Side-chain substitutions in a minibinder against a CENP-V/GFA domain protein

The target is a CENP-V/GFA domain-containing protein from Alphaproteobacteria.

Target sequence, possibly a single domain of the protein: MPLNTAKILKKRREPLITRGFCLCKKTTWEYEGESTWECFCHCDDCRRNCSAPVVAWLGVPLRNFRWTGQTPKTLESSKGVFRHFCADCGAPMGFEADHYAGGMHLYAASLEDPTKFTPTFHVNWKGKLPWLVMEDDLTKYDTTLLHAPEDLSDYE

Starting binder sequence: GSIRDLSLKQLRKLLRYYQKELRKNQRKLDKVPDKNSKEGNMIKDHIYMAEVQIENVEAEIERKKAQ

The predicted pose of the binder on its target:
């Protein structure tokens, strides 16, 4: 057994809780552990949903996530796409989709401490607005990084 | 819908889909001469995302089997 393995595991047992909240602070959330990915999305849907030139995202396992304040409202904006938003202030607070099964997608702007956001890539880069200047060495994907079957009923 | 709404049969088919994606990208990575190149790192990102989806689906399968 490597030296320090037990010591390292003991330190990793302390809970890491990440929290976020909406504009009015009534809708709040938390997740335990690390996010699975953090990125920027340049797609038109993100821009229109957030009225922003680009959206900063974190993905977390749904099993590690919970709403801790007021329950958000949910809109099925298209088949299999669910957008959670504060019932009082309207702030977008979460996104789930059948093609990203088992994940809750959160907005970095909602983080209790948004300076902790550590993006590693861009998606939907082909949609980036020409007047938006972003100078980084992050990997830039023209489209999405995740794909899923169109219809799960085709696999029954 | 949530992943929690999927039947066990649907979950197993979804698992096979992501496992196929994982294998496809592992084969692509094997063909890249410098695995730390930009191309290699992009394929590693696809592998990681497939692994994340596999873990999520496996966790839900185990949750349903415990019910």
């Amino acid at each position: 057994m490597p030296l320090n393995t037990a010591k390292i595991l003991k330190k990793r047992r302390e809970p890491l809780i990440t929290r976020g909240f909406c504009l009015c602070k009534k809708t709040t959330w938390e997740y335990e552990g690390e996010s699975t990915w953090e990125c920027f999305c340049h797609c038109d849907d993100c821009r229109r949903n957030c009225s922003a030139p680009v959206v900063a995202w974190l993905g977390v396992p749904l099993r590690n996530f919970r709403w801790t304040g007021q329950t958000p409202k949910t809109l099925e904006s298209s088949k299999g796409v669910f957008r959670h938003f504060c019932a009082d202030c309207g702030a977008p607070m979460g996104f789930e989709a059948d093609h990203y099964a088992g994940g809750m997608h959160l907005y970095a702007a909602s983080l209790e401490d948004p300076t902790k956001f550590t993006p590693t890539f861009h998606v939907n880069w082909k949609g980036k607005l020409p007047w938006l200047v972003m100078e980084d060495d992050l990997t830039k994907y023209d489209t999405t990084l995740l794909h899923a079957p169109e219809d799960l009923s085709d696999y029954e | 819908g949530s992943i929690r709404d999927l039947s066990l049969k649907q979950l197993r088919k979804l698992l096979r889909y992501y496992q196929k994606e994982l294998r496809k990208n592992q084969r692509k990575l094997d063909k890249v001469p410098d695995k730390n190149s930009k191309e290699g790192n992009m394929i590693k990102d696809h592998i990681y995302m497939a692994e994340v989806q596999i873990e999520n689906v496996e966790a839900e399968i185990e949750r349903k089997k415990a019910q």

None of these binders has been made or assayed, so every structure and every effect on binding is a prediction.

The first variant is K9Y, in the binder's first helix, where the lysine only grazes target E156. The substitution is predicted to be neutral, and the starting design remains the current lead. The tyrosine finds no lasting partner on the target, which suggests that position 9 lies too far toward the edge of the interface for a ring to be useful.

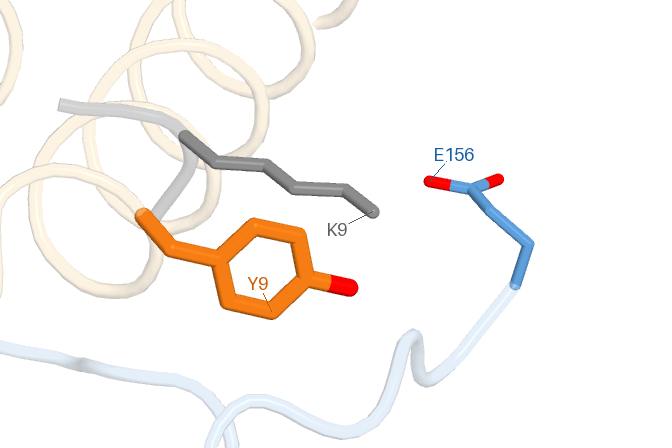
K9Y beside target E156, with the old side chain in gray, the new one in orange and the target in blue. In every panel, a dashed line is a polar contact in that particular model; the text counts only contacts that most of the models share.

H46F changes a histidine in the second helix that rests against target L145. The modelled interaction stays about as strong as before. The phenylalanine keeps L145 and also reaches target H147, while binder Q53 comes to lie against target Y100. Extra contacts, then, do not necessarily make a better design.

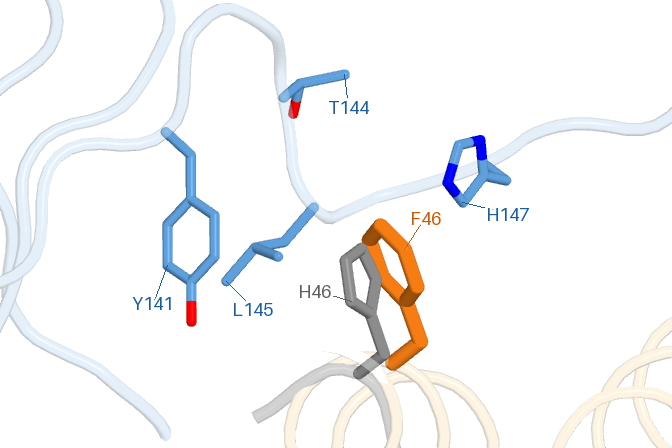
H46F with target Y141, T144, L145 and H147.

Y17N replaces a first-helix tyrosine that lies along target H147, A148 and P149 and hydrogen bonds to the backbone of A148. In silico, the variant is level with the current lead. The asparagine gives up those contacts and hydrogen bonds to target Y155. Meanwhile binder Y18 meets target H147 and P149, and binder E21 also meets H147, so the neighbors may be compensating for the missing ring.

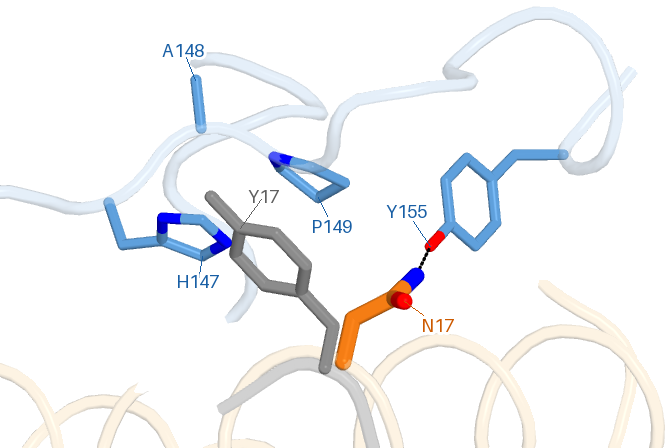
Y17N with target H147, A148, P149 and Y155.

M49G removes the side chain of a second-helix methionine that sits among target W37, F121, L145 and L146. This is predicted to be strongly deleterious. The binder can no longer be placed on the target with confidence. Those aromatic and aliphatic residues form a hydrophobic patch well suited to a long, flexible, nonpolar side chain. Glycine probably leaves the patch uncovered and may loosen the helix too.

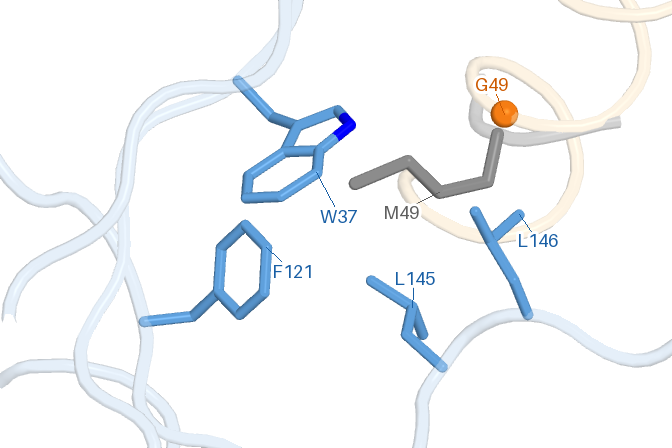
M49G laid onto the earlier design's pose, with target W37, F121, L145 and L146.

H46G puts glycine one turn earlier in the same helix, in place of the histidine that touches target L145. The change is expected neither to help nor to hurt. G46 has no steady contact with the target, and binder K13 loses touch with target Y155. Since phenylalanine and glycine are both tolerated, the side chain at 46 appears to contribute little.

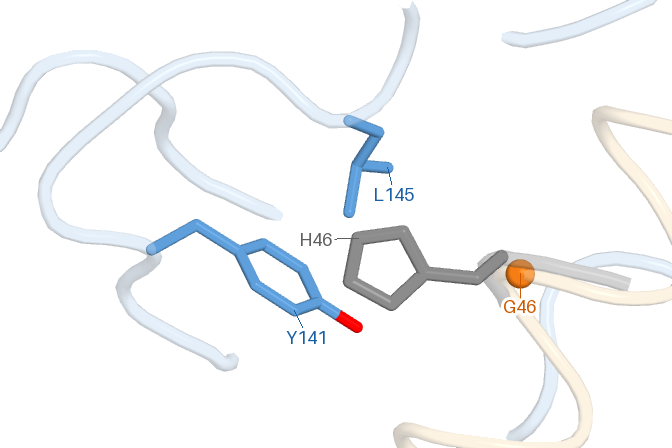
H46G with target Y141 and L145.

In V52E, a second-helix valine lying against target T36 becomes glutamate. The variant underperforms badly in silico. No reliable binding arrangement emerges, so the reason has to be inferred from the original valine. A compact nonpolar group can sit closely against threonine, whereas a longer, charged one needs more room and is costly to remove from water.

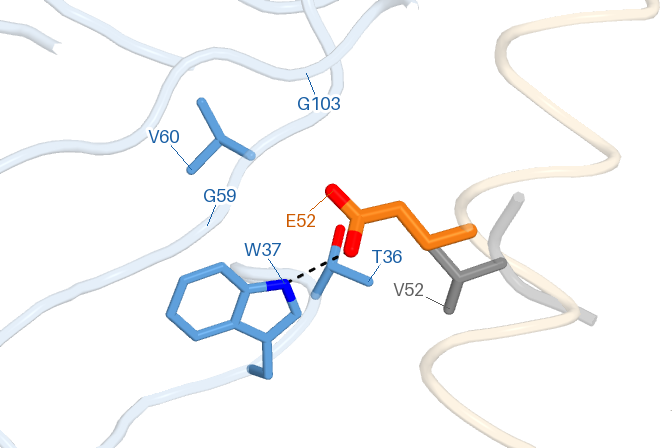
V52E with target T36, W37, G59, V60 and G103.

M49E places a glutamate where the methionine meets target W37, F121, L145 and L146. By the score it is far inferior to the current lead, and the binder's position becomes uncertain. Glutamate has much of methionine's reach, so length alone seems insufficient. Its carboxylate would face hydrophobic residues that offer no opposite charge.

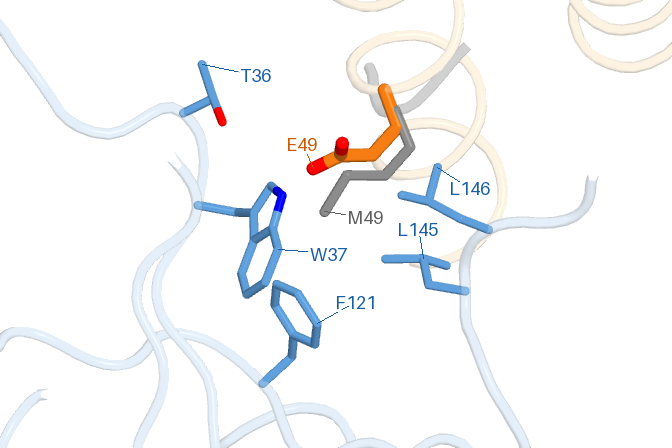
M49E laid onto the earlier design's pose, with target T36, W37, F121, L145 and L146.

M49Q presents an uncharged glutamine to the same hydrophobic patch. The modelled interaction gets weaker, though the drop is smaller than with glycine or glutamate. Again there is no dependable model of the complex. Taken together, the substitutions at 49 suggest that the patch needs nonpolar bulk: a polar amide is a poor replacement, and a charge or an empty space is poorer still.

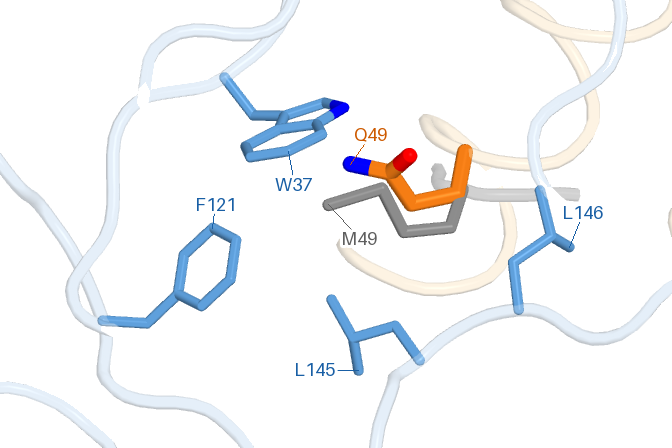
M49Q with target W37, F121, L145 and L146.

V52H exchanges the valine next to target T36 for histidine. It is expected to hurt a great deal, and the prediction settles on no convincing placement. Histidine is mostly uncharged, so charge alone cannot account for both results at 52. Both replacements are larger and more polar than valine, which points to a snug site suited to a small nonpolar residue, although size and polarity are not separated here.

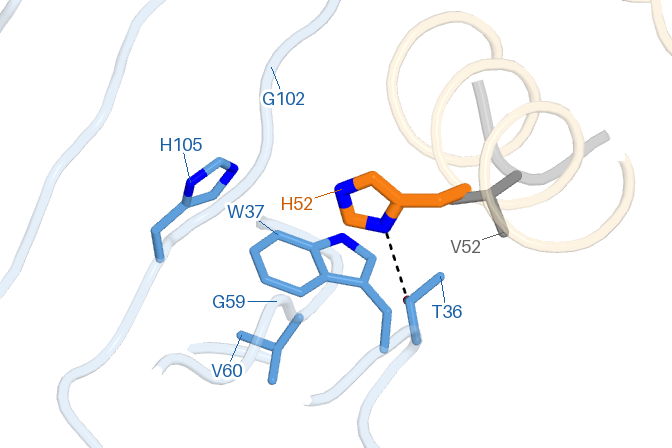
V52H with target T36, W37, G59, V60, G102 and H105.

M42W enlarges a second-helix methionine that leans on target Y141. The variant is about equal to the current lead by the score. Tryptophan retains Y141 and extends to target L145. There seems to be room for a large ring here, but little reward for it.

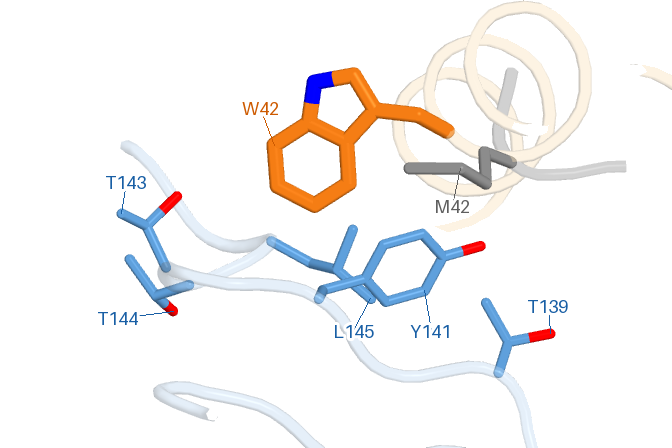
M42W with target T139, Y141, T143, T144 and L145.

Y48T shortens a second-helix tyrosine that lies against target T36 and hydrogen bonds to its backbone. The substitution is predicted to be deleterious, and the starting design is still the current lead. How the variant would sit on the target is unclear. Threonine also has a hydroxyl, but it is probably too short to reproduce the tyrosine's contacts, and its branched side chain is less suited to a helix.

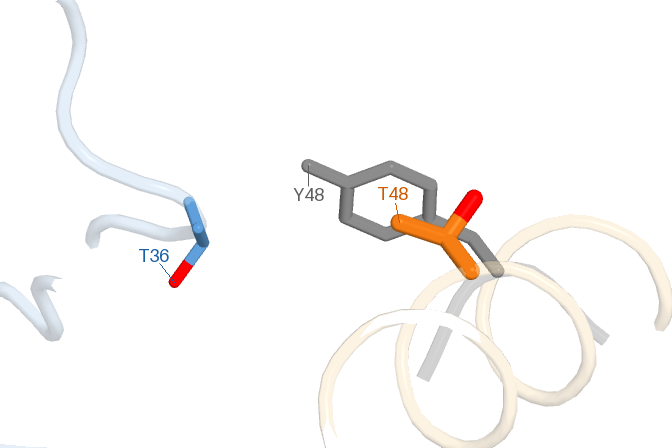
Y48T with target T36.

Q10R alters a first-helix glutamine that touches target E156. The modelled interaction gets much stronger, and this variant becomes the current lead. The arginine hydrogen bonds to the backbone of target E150 and lies against target L152. In the binder's N-terminal loop, I3 gains target E96 and A97, and R4 gains target L62. Arginine's long stem and hydrogen-bonding tip plausibly suit this acidic tail of the target, but the gain could also come from the adjustments elsewhere.

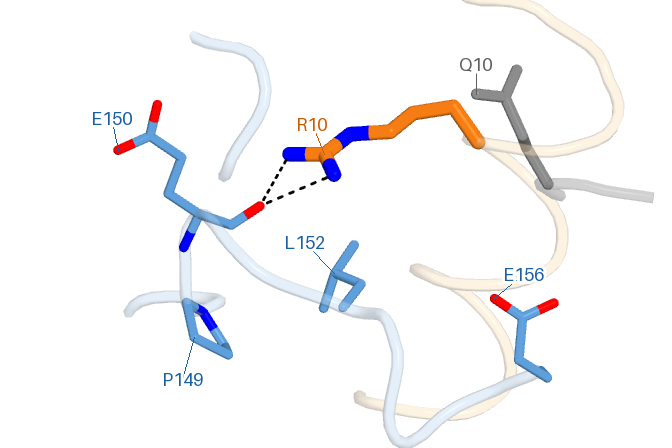
Q10R with target P149, E150, L152 and E156.

With R10 carried forward, N56D changes a second-helix asparagine that touches target P61 and G102 and hydrogen bonds to target R63. It underperforms the current lead in silico. The aspartate forms a salt bridge with R63 and keeps G102, but loses P61. The salt bridge may not repay the cost of partly burying a charge, especially as binder E55 is already placed to pair with that arginine.

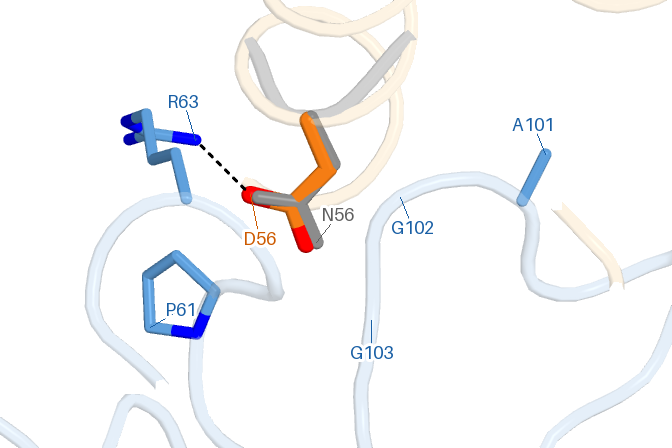
N56D with target P61, R63, A101, G102 and G103.

A50E introduces glutamate at a second-helix alanine that just brushes target L146. The result is inferior by the score. The glutamate makes no persistent contact, and the binder shifts on the target. Binder L14 gains target P149, while binder Y18 hydrogen bonds to the backbone of target Y100 and touches A101. Binder I3 leaves target E96 and A97, and binder L6 leaves target D98. One reading is that the binder moves to keep a charge away from the leucine.

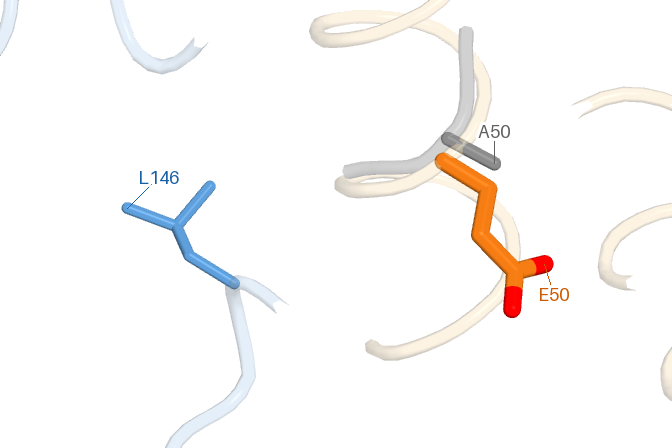
A50E with target L146.

Y18L replaces a first-helix tyrosine that, in the current lead, hydrogen bonds to the backbone of target H99 and rests on target L146. This is expected to hurt. The leucine makes only glancing contact with target H147. Elsewhere, binder S2 gains target E96 and binder Q53 gains target A101 and L146, while binder I3 loses target E96 and A97 and binder R10 loses its bond to target E150. Tyrosine's ring and hydroxyl probably bridge two target loops in a way that leucine cannot.

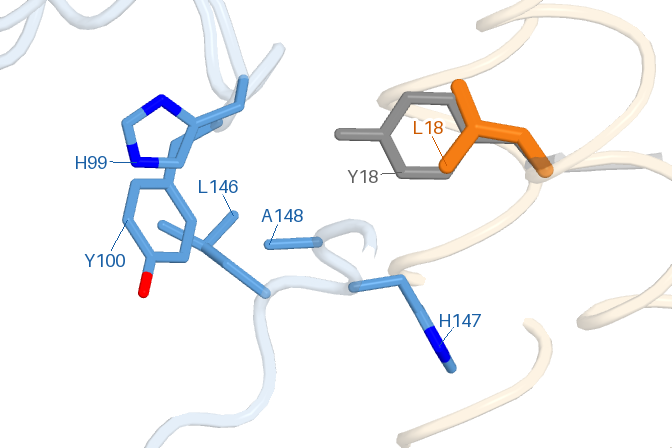
Y18L with target H99, Y100, L146, H147 and A148.

I3A trims an isoleucine in the binder's N-terminal loop that contacts target L62, F82, E96, A97 and A101. The substitution is predicted to be beneficial, making I3A+Q10R the current lead. The alanine touches only F82. Binder L14 gains target H99, and binder Q53 loses target Y100. A smaller residue may let the first helix settle more comfortably, although the contacts alone do not explain the improvement.

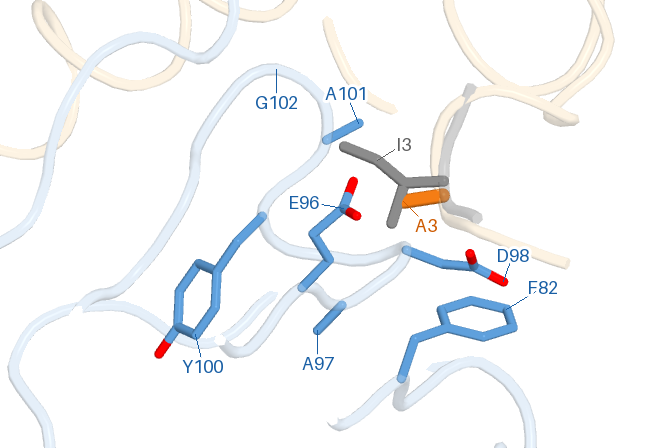
I3A with target F82, E96, A97, D98, Y100, A101 and G102.

R4W changes the adjacent loop residue, an arginine lying against target L62. It performs much like the current lead in silico and is not kept. The tryptophan leaves L62 for target F82, E96, A97 and A101, much of the surface that isoleucine 3 used to cover. As at position 3, covering this partly polar surface with a bulky hydrophobic group appears to bring no advantage.

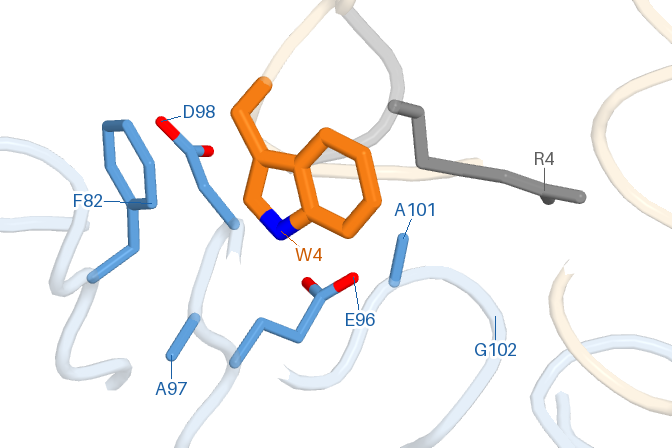
R4W with target F82, E96, A97, D98, A101 and G102, the old binder laid onto the new pose.

R10E reverses the charge of the arginine that bonds to the backbone of target E150 and lies against target L152. The predicted effect is neutral, so R10 stays. The glutamate only skims L152. Binder K13 loses target L152 and binder R16 loses target Y155 and its bond to the E156 backbone. In exchange, binder L14 gains target P149, and binder Q53 gains target Y100 and a bond to the A101 backbone. These changes may offset each other. With A3 present, neither the positive charge nor the E150 bond seems essential, so neither is a secure explanation for the gain from Q10R.

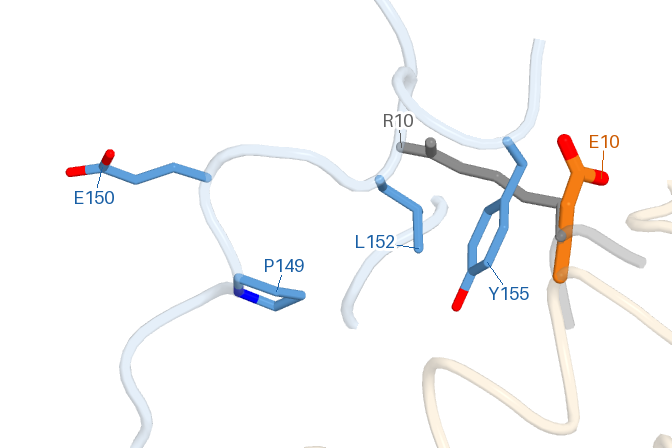
R10E with target P149, E150, L152 and Y155.

D45E lengthens a second-helix aspartate that touches and hydrogen bonds to target Y141. The strength of the modelled interaction is essentially unchanged, and the current lead stands. The glutamate preserves both interactions with Y141 and adds target F121. Binder M42 gains target T139, while binder H46 loses a hydrogen bond to the backbone of target L145. Either acid can apparently serve as the tyrosine's partner.

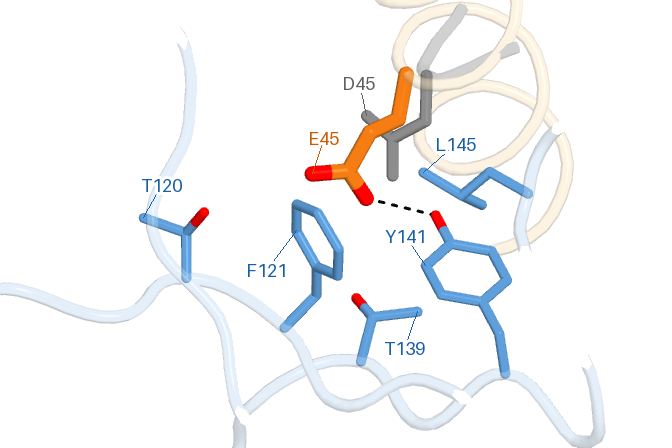
D45E with target T120, F121, T139, Y141 and L145.

The best design overall is I3A+Q10R. It is far superior to the starting design by the score, and its interface is predicted with confidence.

Final binder sequence: GSARDLSLKRLRKLLRYYQKELRKNQRKLDKVPDKNSKEGNMIKDHIYMAEVQIENVEAEIERKKAQ

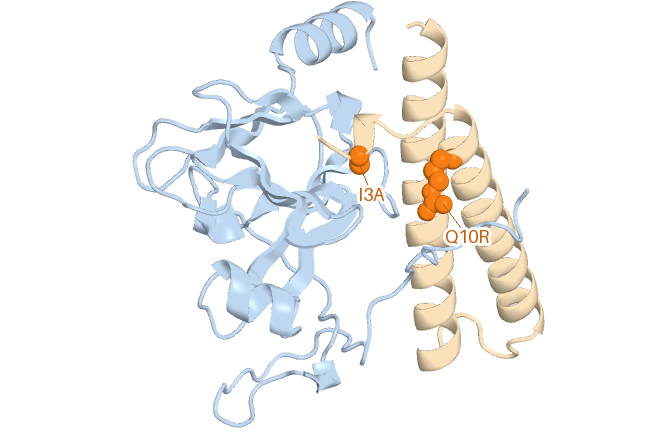
The whole final complex, with the target in pale blue, the binder in pale orange and the side chains changed by I3A+Q10R as orange spheres.

The predictions favor a binder whose second helix carries the core of the interface. Position 49 needs a long nonpolar side chain, here methionine, against target W37, L145 and L146. Beside target T36, position 52 does best with a compact valine and position 48 with a tyrosine that reaches the target backbone. At 56, neutral asparagine is preferred to aspartate despite the nearby target R63. From the first helix, a tyrosine at 18 links target H99 and L146.

Around this core, the predictions favor alanine over isoleucine at 3, next to target F82, and arginine over glutamine at 10, along the target's tail, although glutamate does about as well there once A3 is present. Binder positions 4, 9, 17, 42, 45 and 46 tolerate the substitutions tried without benefiting from them. The changes to avoid are glycine or a polar residue at 49, a larger polar residue at 52, an acid at 50 or 56, and shorter, nonaromatic replacements for the tyrosines at 18 and 48.